# Nanobody mutants against a PRC-barrel domain-containing protein

Target, the PRC-barrel domain-containing protein from Deinococcus, numbered sequentially: MQPEYLRATALRGLPVQQGNEQIGTLGGLVYDHAARRVRGFTVRSGERTLNVWWADVDGLTRQALQVRTGIPLSHLWHGLGSVARRPVDTLTVRLPDGGGTLFVLDAFLDPTTERIVAYEVGALPRAAAARRGLRIPAADLSWTGQEFRPLGAAIPCLKAVQATLDASVLLRAP

Starting nanobody, also numbered sequentially: QVQLVESGGGLVQAEGSLRLSCLVSGDYFSDVALGWYRQAPGKQREFVARITYDGRTYYADSVRGRFTISKDNSKKTLYLQMGSLQPEDTAVYYCRLGTLVQYWGQGTQVTVSS

Co-folded model of the target and the binder:
């Protein structure tokens, strides 16, 4: 039975609570794509953005992400350093040999661990995508520091994603 | 399935020491955050300590400097070394596996007498 993974983008906008107090809403996750791990997340709190380490997550209740108590609010502001991580659905995958660029639509997280298990990749960015992308195991994408490169069997799979979009456009032409 | 079994609790005099153990069954152990929580009578369960998959440790302020969390991946065992124990440390201690999805042990009683 395949375990149910959590889509990273499904967490956006969730209330974030510390004890019984809502401290803001989840803005996005902070990733280490080279290590294929989640490091933390951002919390929008009025006009401010807080950074929270993943180690300080204390569960997911019905409709809220819990952060452990005992973290001073000032520490939340400084927890992840000064560099904002790019949202996962702004990242790209570059095909080899001039084959073009594909777009990351989402990441799949193991909710028990801190691991990124797969990325969803499509031919169009999320804002333009009409359909779901292809789920690529995270180990089959190599992080360059700016974007991904596919490895091995992921290459023909991703070329097929691009070709399917092209065929769909042709079928709609008058 | 994941099962967690705590042991090592008991009665100890103030300023004494105890070492708690948590044996974890299943495949997650080396890839997951593990932690200790405690619950005193009539109080809410509270965070004590956590260790990440890569060995970083975090402690509640009330135990920092007195308690040490560690793990042994080969034995799939999480530890809590408790020193300088005080009566206010009296509680049932629970081990936990995971962050969003959590698995809990049954708890072990620690009683610190003055």
């Amino acid at each position: 039975m395949q375990p149910e993974y959590l889509r990273a983008t499904a967490l956006r906008g969730l209330p974030v609570q510390q004890g019984n107090e809502q401290i803001g809403t989840l803005g996005g996750l902070v990733y280490d794509h080279a290590a294929r791990r989640v490091r933390g997340f951002t919390v929008r709190s009025g006009e401010r953005t807080l950074n929270v380490w993943w180690a300080d997550v204390d569960g997911l209740t019905r409709q809220a992400l819990q952060v452990r108590t005992g973290i001073p609010l000032s520490h939340l502001w400084h927890g992840l350093g000064s560099v904002a991580r790019r949202p996962v659905d702004t990242l790209t995958v570059r095909l080899p040999d001039g084959g073009g660029t594909l777009f990351v639509l989402d990441a799949f997280l193991d909710p028990t661990t801190e691991r990124i298990v797969a990325y969803e990749v499509g031919a169009l960015p999320r804002a333009a995508a009409a359909r779901r992308g292809l789920r690529i195991p995270a180990a089959d994408l190599s992080w360059t520091g700016q974007e991904f490169r596919p490895l091995g069997a992921a290459i023909p799979c991703l070329k097929a994603v691009q070709a399917t979009l092209d065929a769909s456009v042709l079928l709609r032409a008058p | 399935q994941v099962q967690l079994v705590e042991s090592g609790g008991g009665l100890v005099q103030a300023e004494g020491s105890l070492r708690l153990s948590c044996l974890v069954s299943g495949d997650y152990f080396s890839d997951v955050a593990l932690g200790w929580y405690r619950q005193a009578p009539g109080k809410q369960r509270e965070f004590v300590a956590r260790i990440t998959y890569d060995g970083r440790t975090y402690y509640a302020d009330s135990v920092r400097g007195r308690f040490t969390i560690s793990k042994d991946n080969s034995k799939k065992t999480l530890y809590l070394q408790m020193g300088s124990l005080q009566p206010e440390d009296t509680a049932v201690y629970y081990c936990r596996l995971g962050t969003l999805v959590q698995y809990w042990g049954q708890g072990t009683q620690v009683t610190v007498s003055s």

All structures and all changes in binding described here are computed predictions, not measurements.

## 1. V101S

What happens when V101, in the nanobody's CDR3, becomes serine?

Result: V101S is predicted to be very damaging, ranking far worse than the starting design, which remains the working design. V101 pairs backbone to backbone with target P111 and rests its side chain against P111 and T112, in a target loop. With S101, the model finds no bound arrangement it can trust. A likely reason is that serine is smaller and more polar than valine, so it offers less to the greasy face of P111.

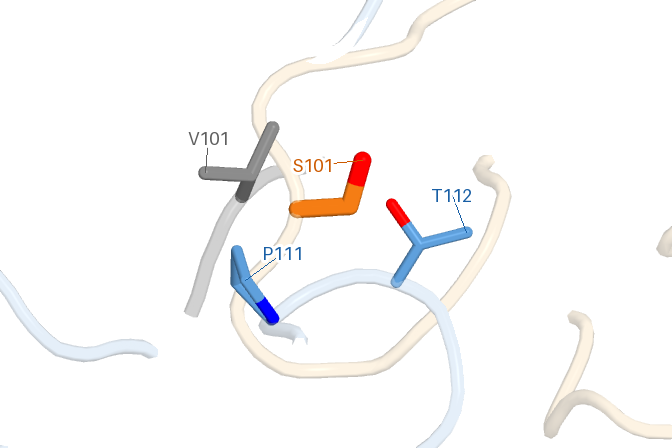
V101S with target residues P111 and T112; the old side chain is gray, the new one orange and the target blue. Only one of the repeated predictions is pictured each time, with dashes for its possible hydrogen bonds; the description keeps to bonds found in a majority of the models.

## 2. Y103L

Y103 lies near the end of CDR3. Can leucine take the place of its aromatic ring?

Result: Y103L ranks far worse, so the working design does not change. In that design, Y103 makes only slight contact with target T112, yet the leucine mutant has no reliable predicted pose. The loss looks large for so small a contact, and the contacts alone do not explain it. Leucine keeps the greasy character but lacks the ring and hydroxyl, so one of those may matter here.

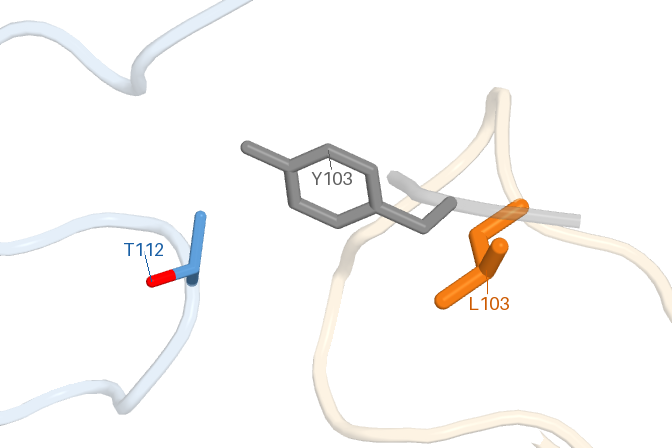
Y103L beside target residue T112.

## 3. Y103W

What if the same position keeps an aromatic ring, but a larger one?

Result: Y103W is tolerated, ranking about level with the working design, which is kept. W103 makes fuller contact with target T112 than Y103 does. Elsewhere, binder D54 gains a salt bridge with target R39, while T99 and L100 lose backbone pairings with G59 and P111. These gains and losses may roughly cancel. Next to Y103L, the result suggests that an aromatic side chain suits this spot.

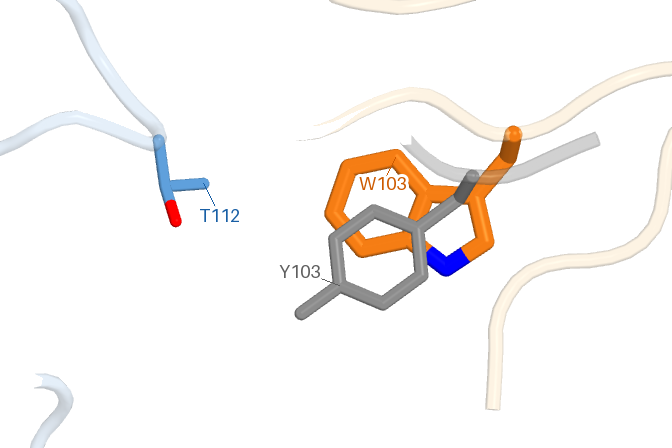
Y103W beside target residue T112.

## 4. V32A

V32 sits in CDR1. What does trimming it to alanine do?

Result: V32A is predicted to be strongly advantageous. It ranks far better and becomes the new working design. V32 packs against target T112 and T113, whereas A32 only grazes T113 and E114, so the mutated residue itself loses contact. Its neighbors gain some: binder D31 now packs on T113, A33 packs on E114, and Y53 forms a hydrogen bond to target D32. Perhaps the smaller side chain lets the surrounding loops settle closer, though the contacts do not prove it.

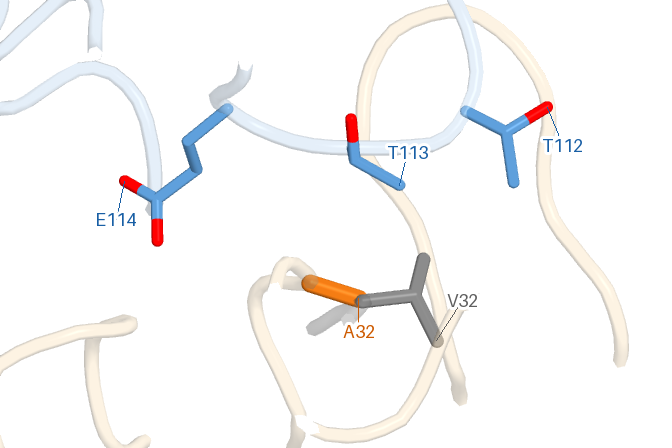
V32A with target residues T112, T113 and E114.

## 5. L100Y

L100 is in the middle of CDR3. Does a larger, aromatic side chain work there?

Result: L100Y is expected to hurt badly. It ranks far worse, and the working design stays with V32A alone. L100 nestles against target V57, G59 and P111 and pairs with P111 through its backbone. For Y100, no dependable placement emerges. Tyrosine is bulkier than leucine and carries a polar hydroxyl, so it probably fits poorly among these mostly nonpolar neighbors.

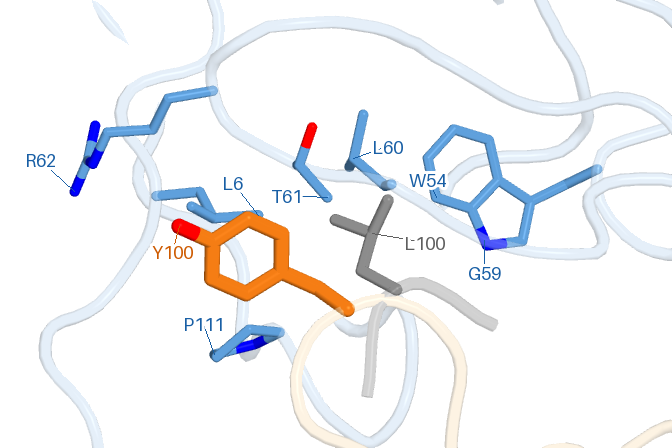
L100Y with target residues L6, W54, G59, L60, T61, R62 and P111.

## 6. R96S

R96 opens the tip of CDR3. What if its long, charged side chain is cut back to serine?

Result: R96S ranks worse, so the working design is retained. R96 forms a salt bridge with target D58, and its side chain hydrogen-bonds to the backbone of V57. S96 holds no lasting contact with the target. Binder Y37 picks up a hydrogen bond to D58, but D31 loses its packing on R37 and T113 and its backbone pairing with E114. The simplest inference is that an uncharged serine cannot replace the arginine's attraction to D58.

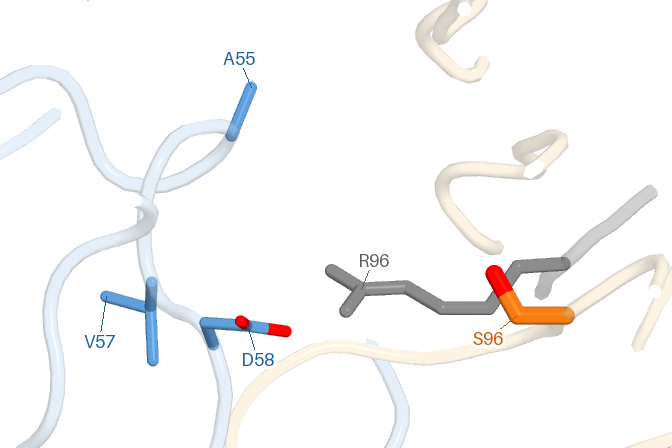
R96S with target residues A55, V57 and D58.

## 7. V101A

Position 101 again, now with a side chain that is small but still nonpolar. Is alanine enough?

Result: V101A is predicted to be damaging. It ranks worse, and the working design carries on unchanged. A101 keeps the backbone pairing and some packing with target P111 but no longer touches T112, and nearby T99 loses its packing on A55. The likely cause is size, since alanine covers less surface than valine. Serine, tried earlier in the original V32 background, fell further, which fits a preference for a nonpolar side chain that is not too small.

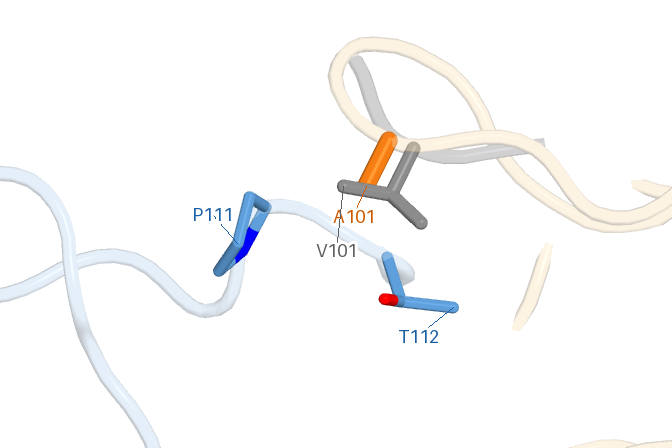
V101A with target residues P111 and T112.

## 8. D31E

D31 is in CDR1. Does the acid still work when it is one carbon longer?

Result: D31E ranks worse, and the working design stands. The charge is still satisfied, because E31 keeps the salt bridges with target R37 and R115. What goes is the packing on R37 and the backbone pairing with E114, along with contacts that binder A33 and R50 make with A55, E114 and W53. Glutamate's extra length probably disturbs the fit even though its charge is right.

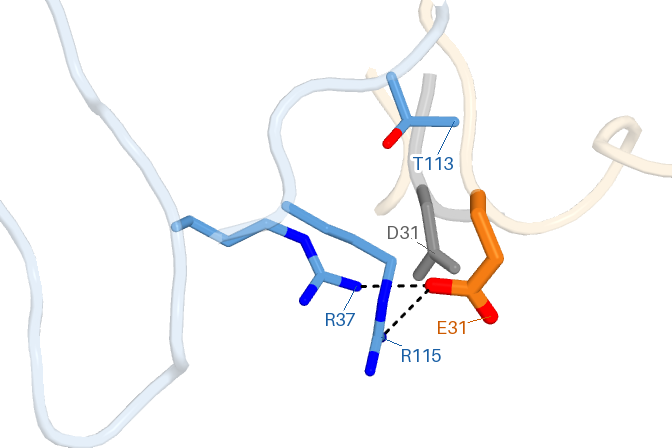
D31E with target residues R37, T113 and R115.

## 9. Y103Q

Leucine and tryptophan have been tried at 103. How does a polar side chain with no ring fare?

Result: Y103Q is expected to be highly damaging. It ranks far worse and is not carried forward. In the working design, Y103 packs on target T112, but with Q103 the modelled complex is no longer convincing. Taken with the other mutants here, this supports the idea that the aromatic ring is what counts, since neither a greasy nor a polar side chain without one is tolerated.

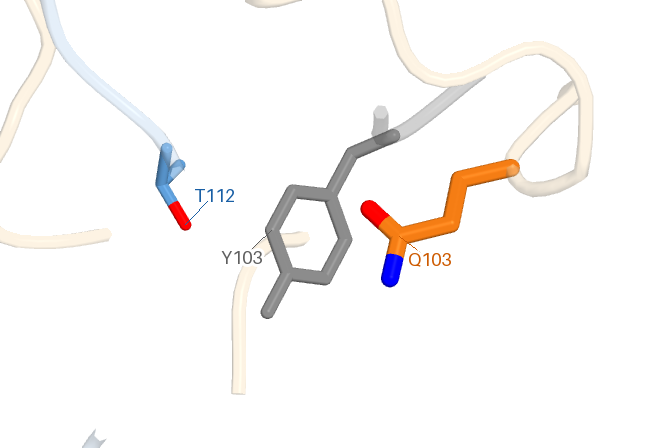
Y103Q laid onto the earlier design's pose, with target residue T112.

## 10. Y58D

Y58 sits at the far end of CDR2. What follows from swapping its ring for a negative charge?

Result: Y58D is predicted to be advantageous. It ranks better, and the working design now carries V32A/Y58D. Y58 packs on target I71 and P72. D58 gives up that packing and forms a salt bridge with target R68, although it also lies near the like-charged D56. Binder A33 and Y53 lose their contacts with E114 and D32. The new attraction to R68 may outweigh these costs.

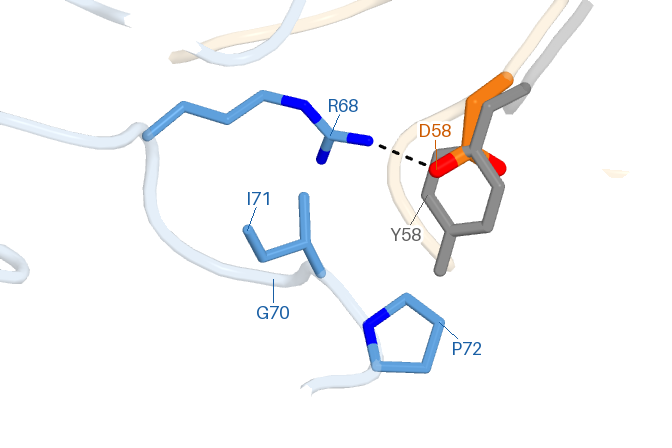
Y58D with target residues R68, G70, I71 and P72.

## 11. Y53H

Y53 is also in CDR2. Can the smaller ring of histidine stand in for it?

Result: Y53H ranks far worse, leaving the working design as it was. Y53 packs on target R37 and E114, and its backbone hydrogen-bonds to E114. H53 keeps only the packing on R37. The loss spreads to other binder residues: D31 drops its backbone pairing with E114, T52 its packing on A55, and R56 its packing on W53. Histidine's smaller ring probably fills this site less well.

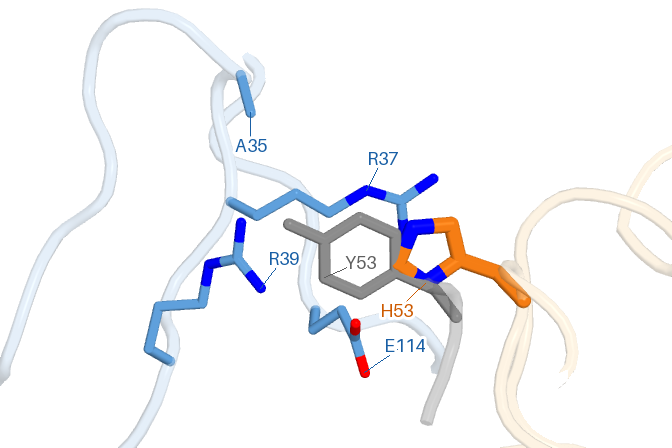
Y53H with target residues A35, R37, R39 and E114.

## 12. R96Y

Back at R96, can a large aromatic side chain with a hydroxyl do the arginine's job?

Result: R96Y is predicted to be severely damaging, and the working design is unaltered. R96 still holds its salt bridge with target D58 and its hydrogen bond to the backbone of V57. The model offers no trustworthy pose for Y96. Tyrosine has size but no positive charge to answer D58, which is the likely problem.

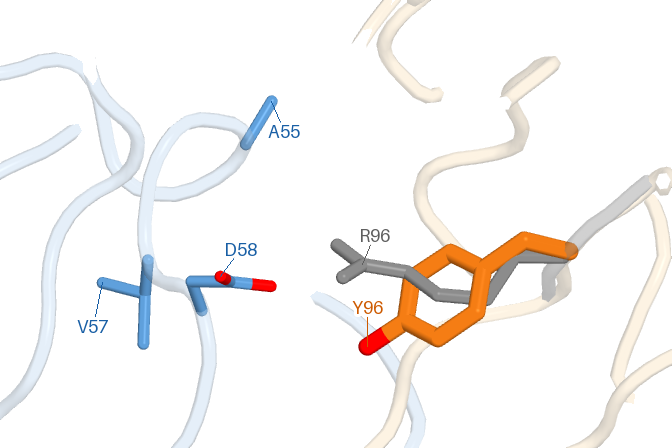
R96Y laid onto the earlier design's pose, with target residues A55, V57 and D58.

## 13. R96F

What if the side chain at 96 is aromatic and entirely nonpolar?

Result: R96F ranks far worse as well, so the working design keeps its arginine. The same salt bridge with target D58 and hydrogen bond to V57 are at stake, and again no believable bound pose appears. Phenylalanine offers neither charge nor hydrogen bonding, so it probably leaves the acidic D58 unpaired.

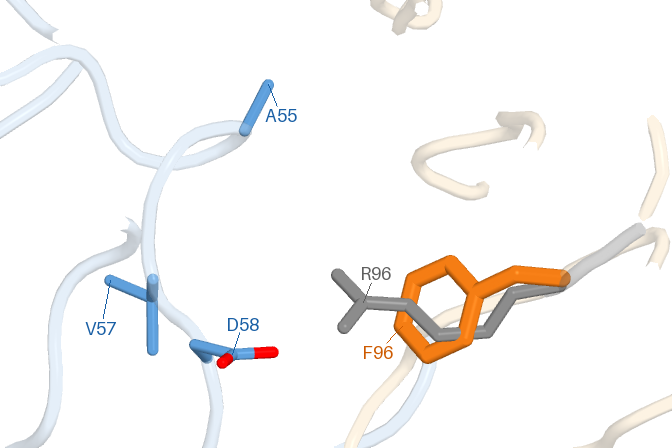
R96F laid onto the earlier design's pose, with target residues A55, V57 and D58.

## 14. D58L

Binder D58 is a recent arrival. Does the position need its charge, or will leucine serve?

Result: D58L is tolerated. It ranks about the same, and the working design keeps D58. L58 loses the salt bridge with target R68 and packs on I71 instead. Binder Y37 now packs on R68, and F47 on I71. Nonpolar packing seems able to make up for the lost charge pair, so the salt bridge is one workable solution here rather than a requirement.

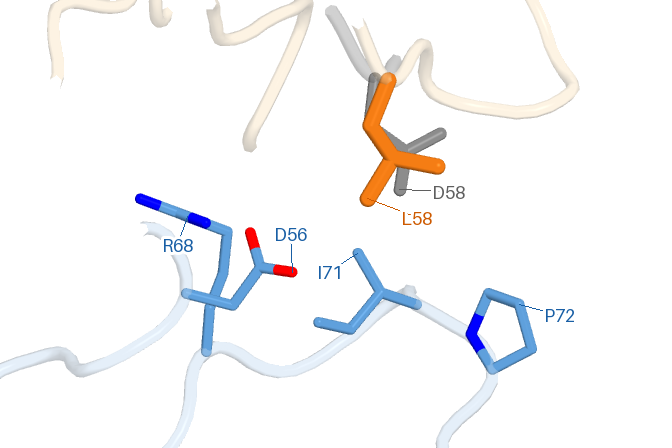
D58L with target residues D56, R68, I71 and P72.

## 15. Y53K

At position 53, what does a flexible, positively charged side chain do?

Result: Y53K is expected to hurt severely. It ranks far worse, and the working design remains in place. K53 has only a faint contact with target R37 and loses both the packing on E114 and the backbone hydrogen bond to it. Binder D31 also loses its salt bridge with R37, its packing on T113 and its pairing with E114. Lysine lacks the aromatic ring and brings a positive charge close to the positive R37, a plausible source of repulsion.

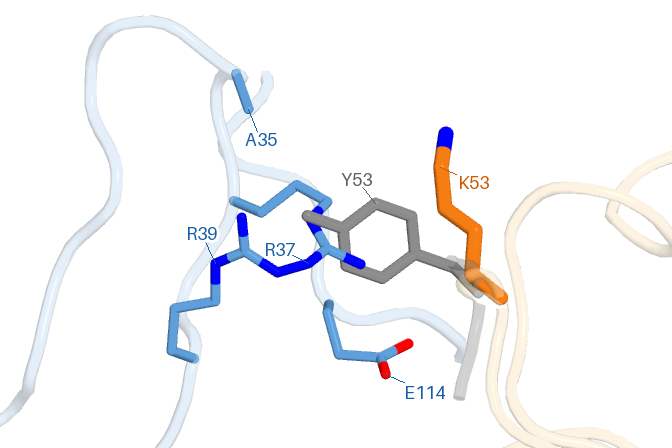
Y53K with target residues A35, R37, R39 and E114.

## 16. D31S

Glutamate has been tried at 31. What if the charge is removed altogether?

Result: D31S ranks far worse, and the working design is unchanged. D31 forms salt bridges with target R37 and R115, packs on T113 and R115, and pairs with E114 through its backbone. With S31, the predicted complex loses its definition. Serine is small and polar but uncharged, so it cannot balance the two arginines.

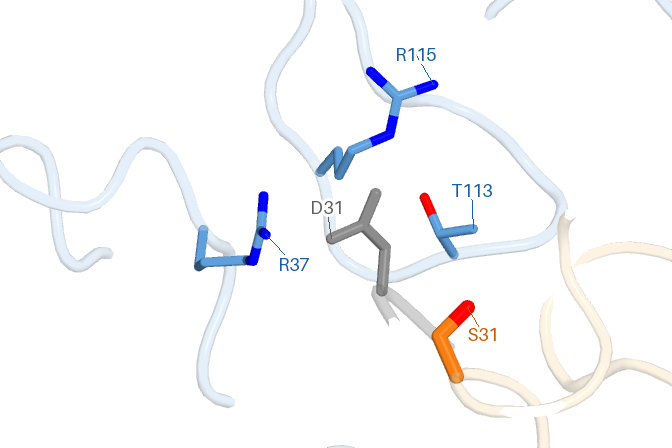
D31S with target residues R37, T113 and R115.

## 17. L97Q

L97, in CDR3, has little contact with the target. Does a polar side chain find something to hold?

Result: L97Q makes no real difference to the ranking, and the working design keeps L97. Q97 does gain a hydrogen bond to the backbone of target T112, which L97 only brushes. Meanwhile, binder Y28 shifts its packing from T112 and T113 to R115, and D31 loses its packing on T113. The new bond may simply be offset by these losses.

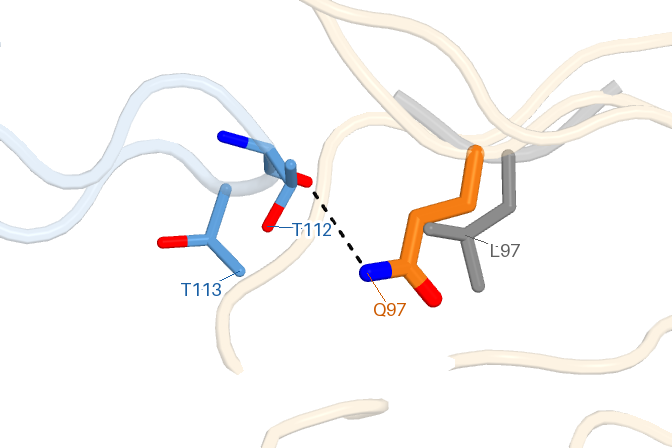
L97Q with target residues T112 and T113.

## 18. R96I

One more side chain at 96: how does a branched, nonpolar isoleucine do?

Result: R96I is predicted to be very damaging, ranking far worse, and the working design stands. As with tyrosine and phenylalanine, replacing R96 removes the partner of target D58, and no secure pose is found. Isoleucine has no charge or polar group to offer the acid.

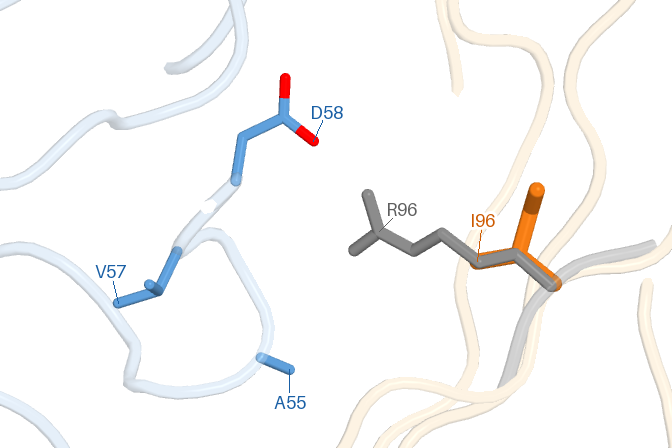
R96I laid onto the earlier design's pose, with target residues A55, V57 and D58.

## The overall best

The best design is the starting nanobody with V32A/Y58D, and it is predicted to rank far better than the start.

Final nanobody: QVQLVESGGGLVQAEGSLRLSCLVSGDYFSDAALGWYRQAPGKQREFVARITYDGRTDYADSVRGRFTISKDNSKKTLYLQMGSLQPEDTAVYYCRLGTLVQYWGQGTQVTVSS

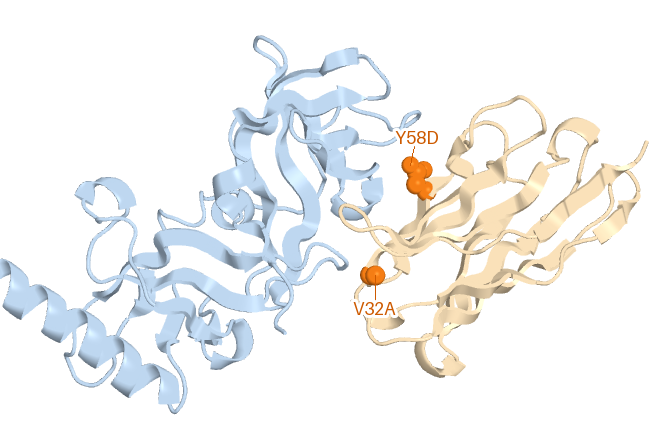
The whole final complex, with the target pale blue, the binder pale orange and the side chains that differ from the start shown as orange spheres.

## What this target wants from a binder

The predictions favor matching charge at two places. Binder position 31 faces target R37 and R115 and wants a short acid: glutamate keeps the charge but ranks worse, and serine does far worse. Position 96 faces target D58 and wants arginine. Every uncharged replacement tried there ranks worse, with the bulky ones falling furthest.

Around target P111 and T112, the predictions favor nonpolar side chains of the right size. Position 101 prefers valine to alanine or serine, and position 100 prefers leucine to tyrosine. Position 103 favors an aromatic side chain, with tyrosine and tryptophan about equal and leucine and glutamine far worse. Position 53, against R37 and E114, favors tyrosine over histidine or lysine.

Other positions are more forgiving. At 32, alanine is strongly favored over valine, although its own contacts do not show why. At 58, aspartate ranks better than tyrosine, and leucine about equals aspartate, so either a charge pair with R68 or packing on I71 may serve. At 97, leucine and glutamine rank alike, a reminder that an added hydrogen bond need not improve the predicted binding.

The things to avoid are removing the charges that face R37, R115 and D58, putting a positive charge at position 53, and adding bulk at position 100. Binder residues such as R50 and T99 also touch the target in the final model, but they were never mutated, so their importance remains open.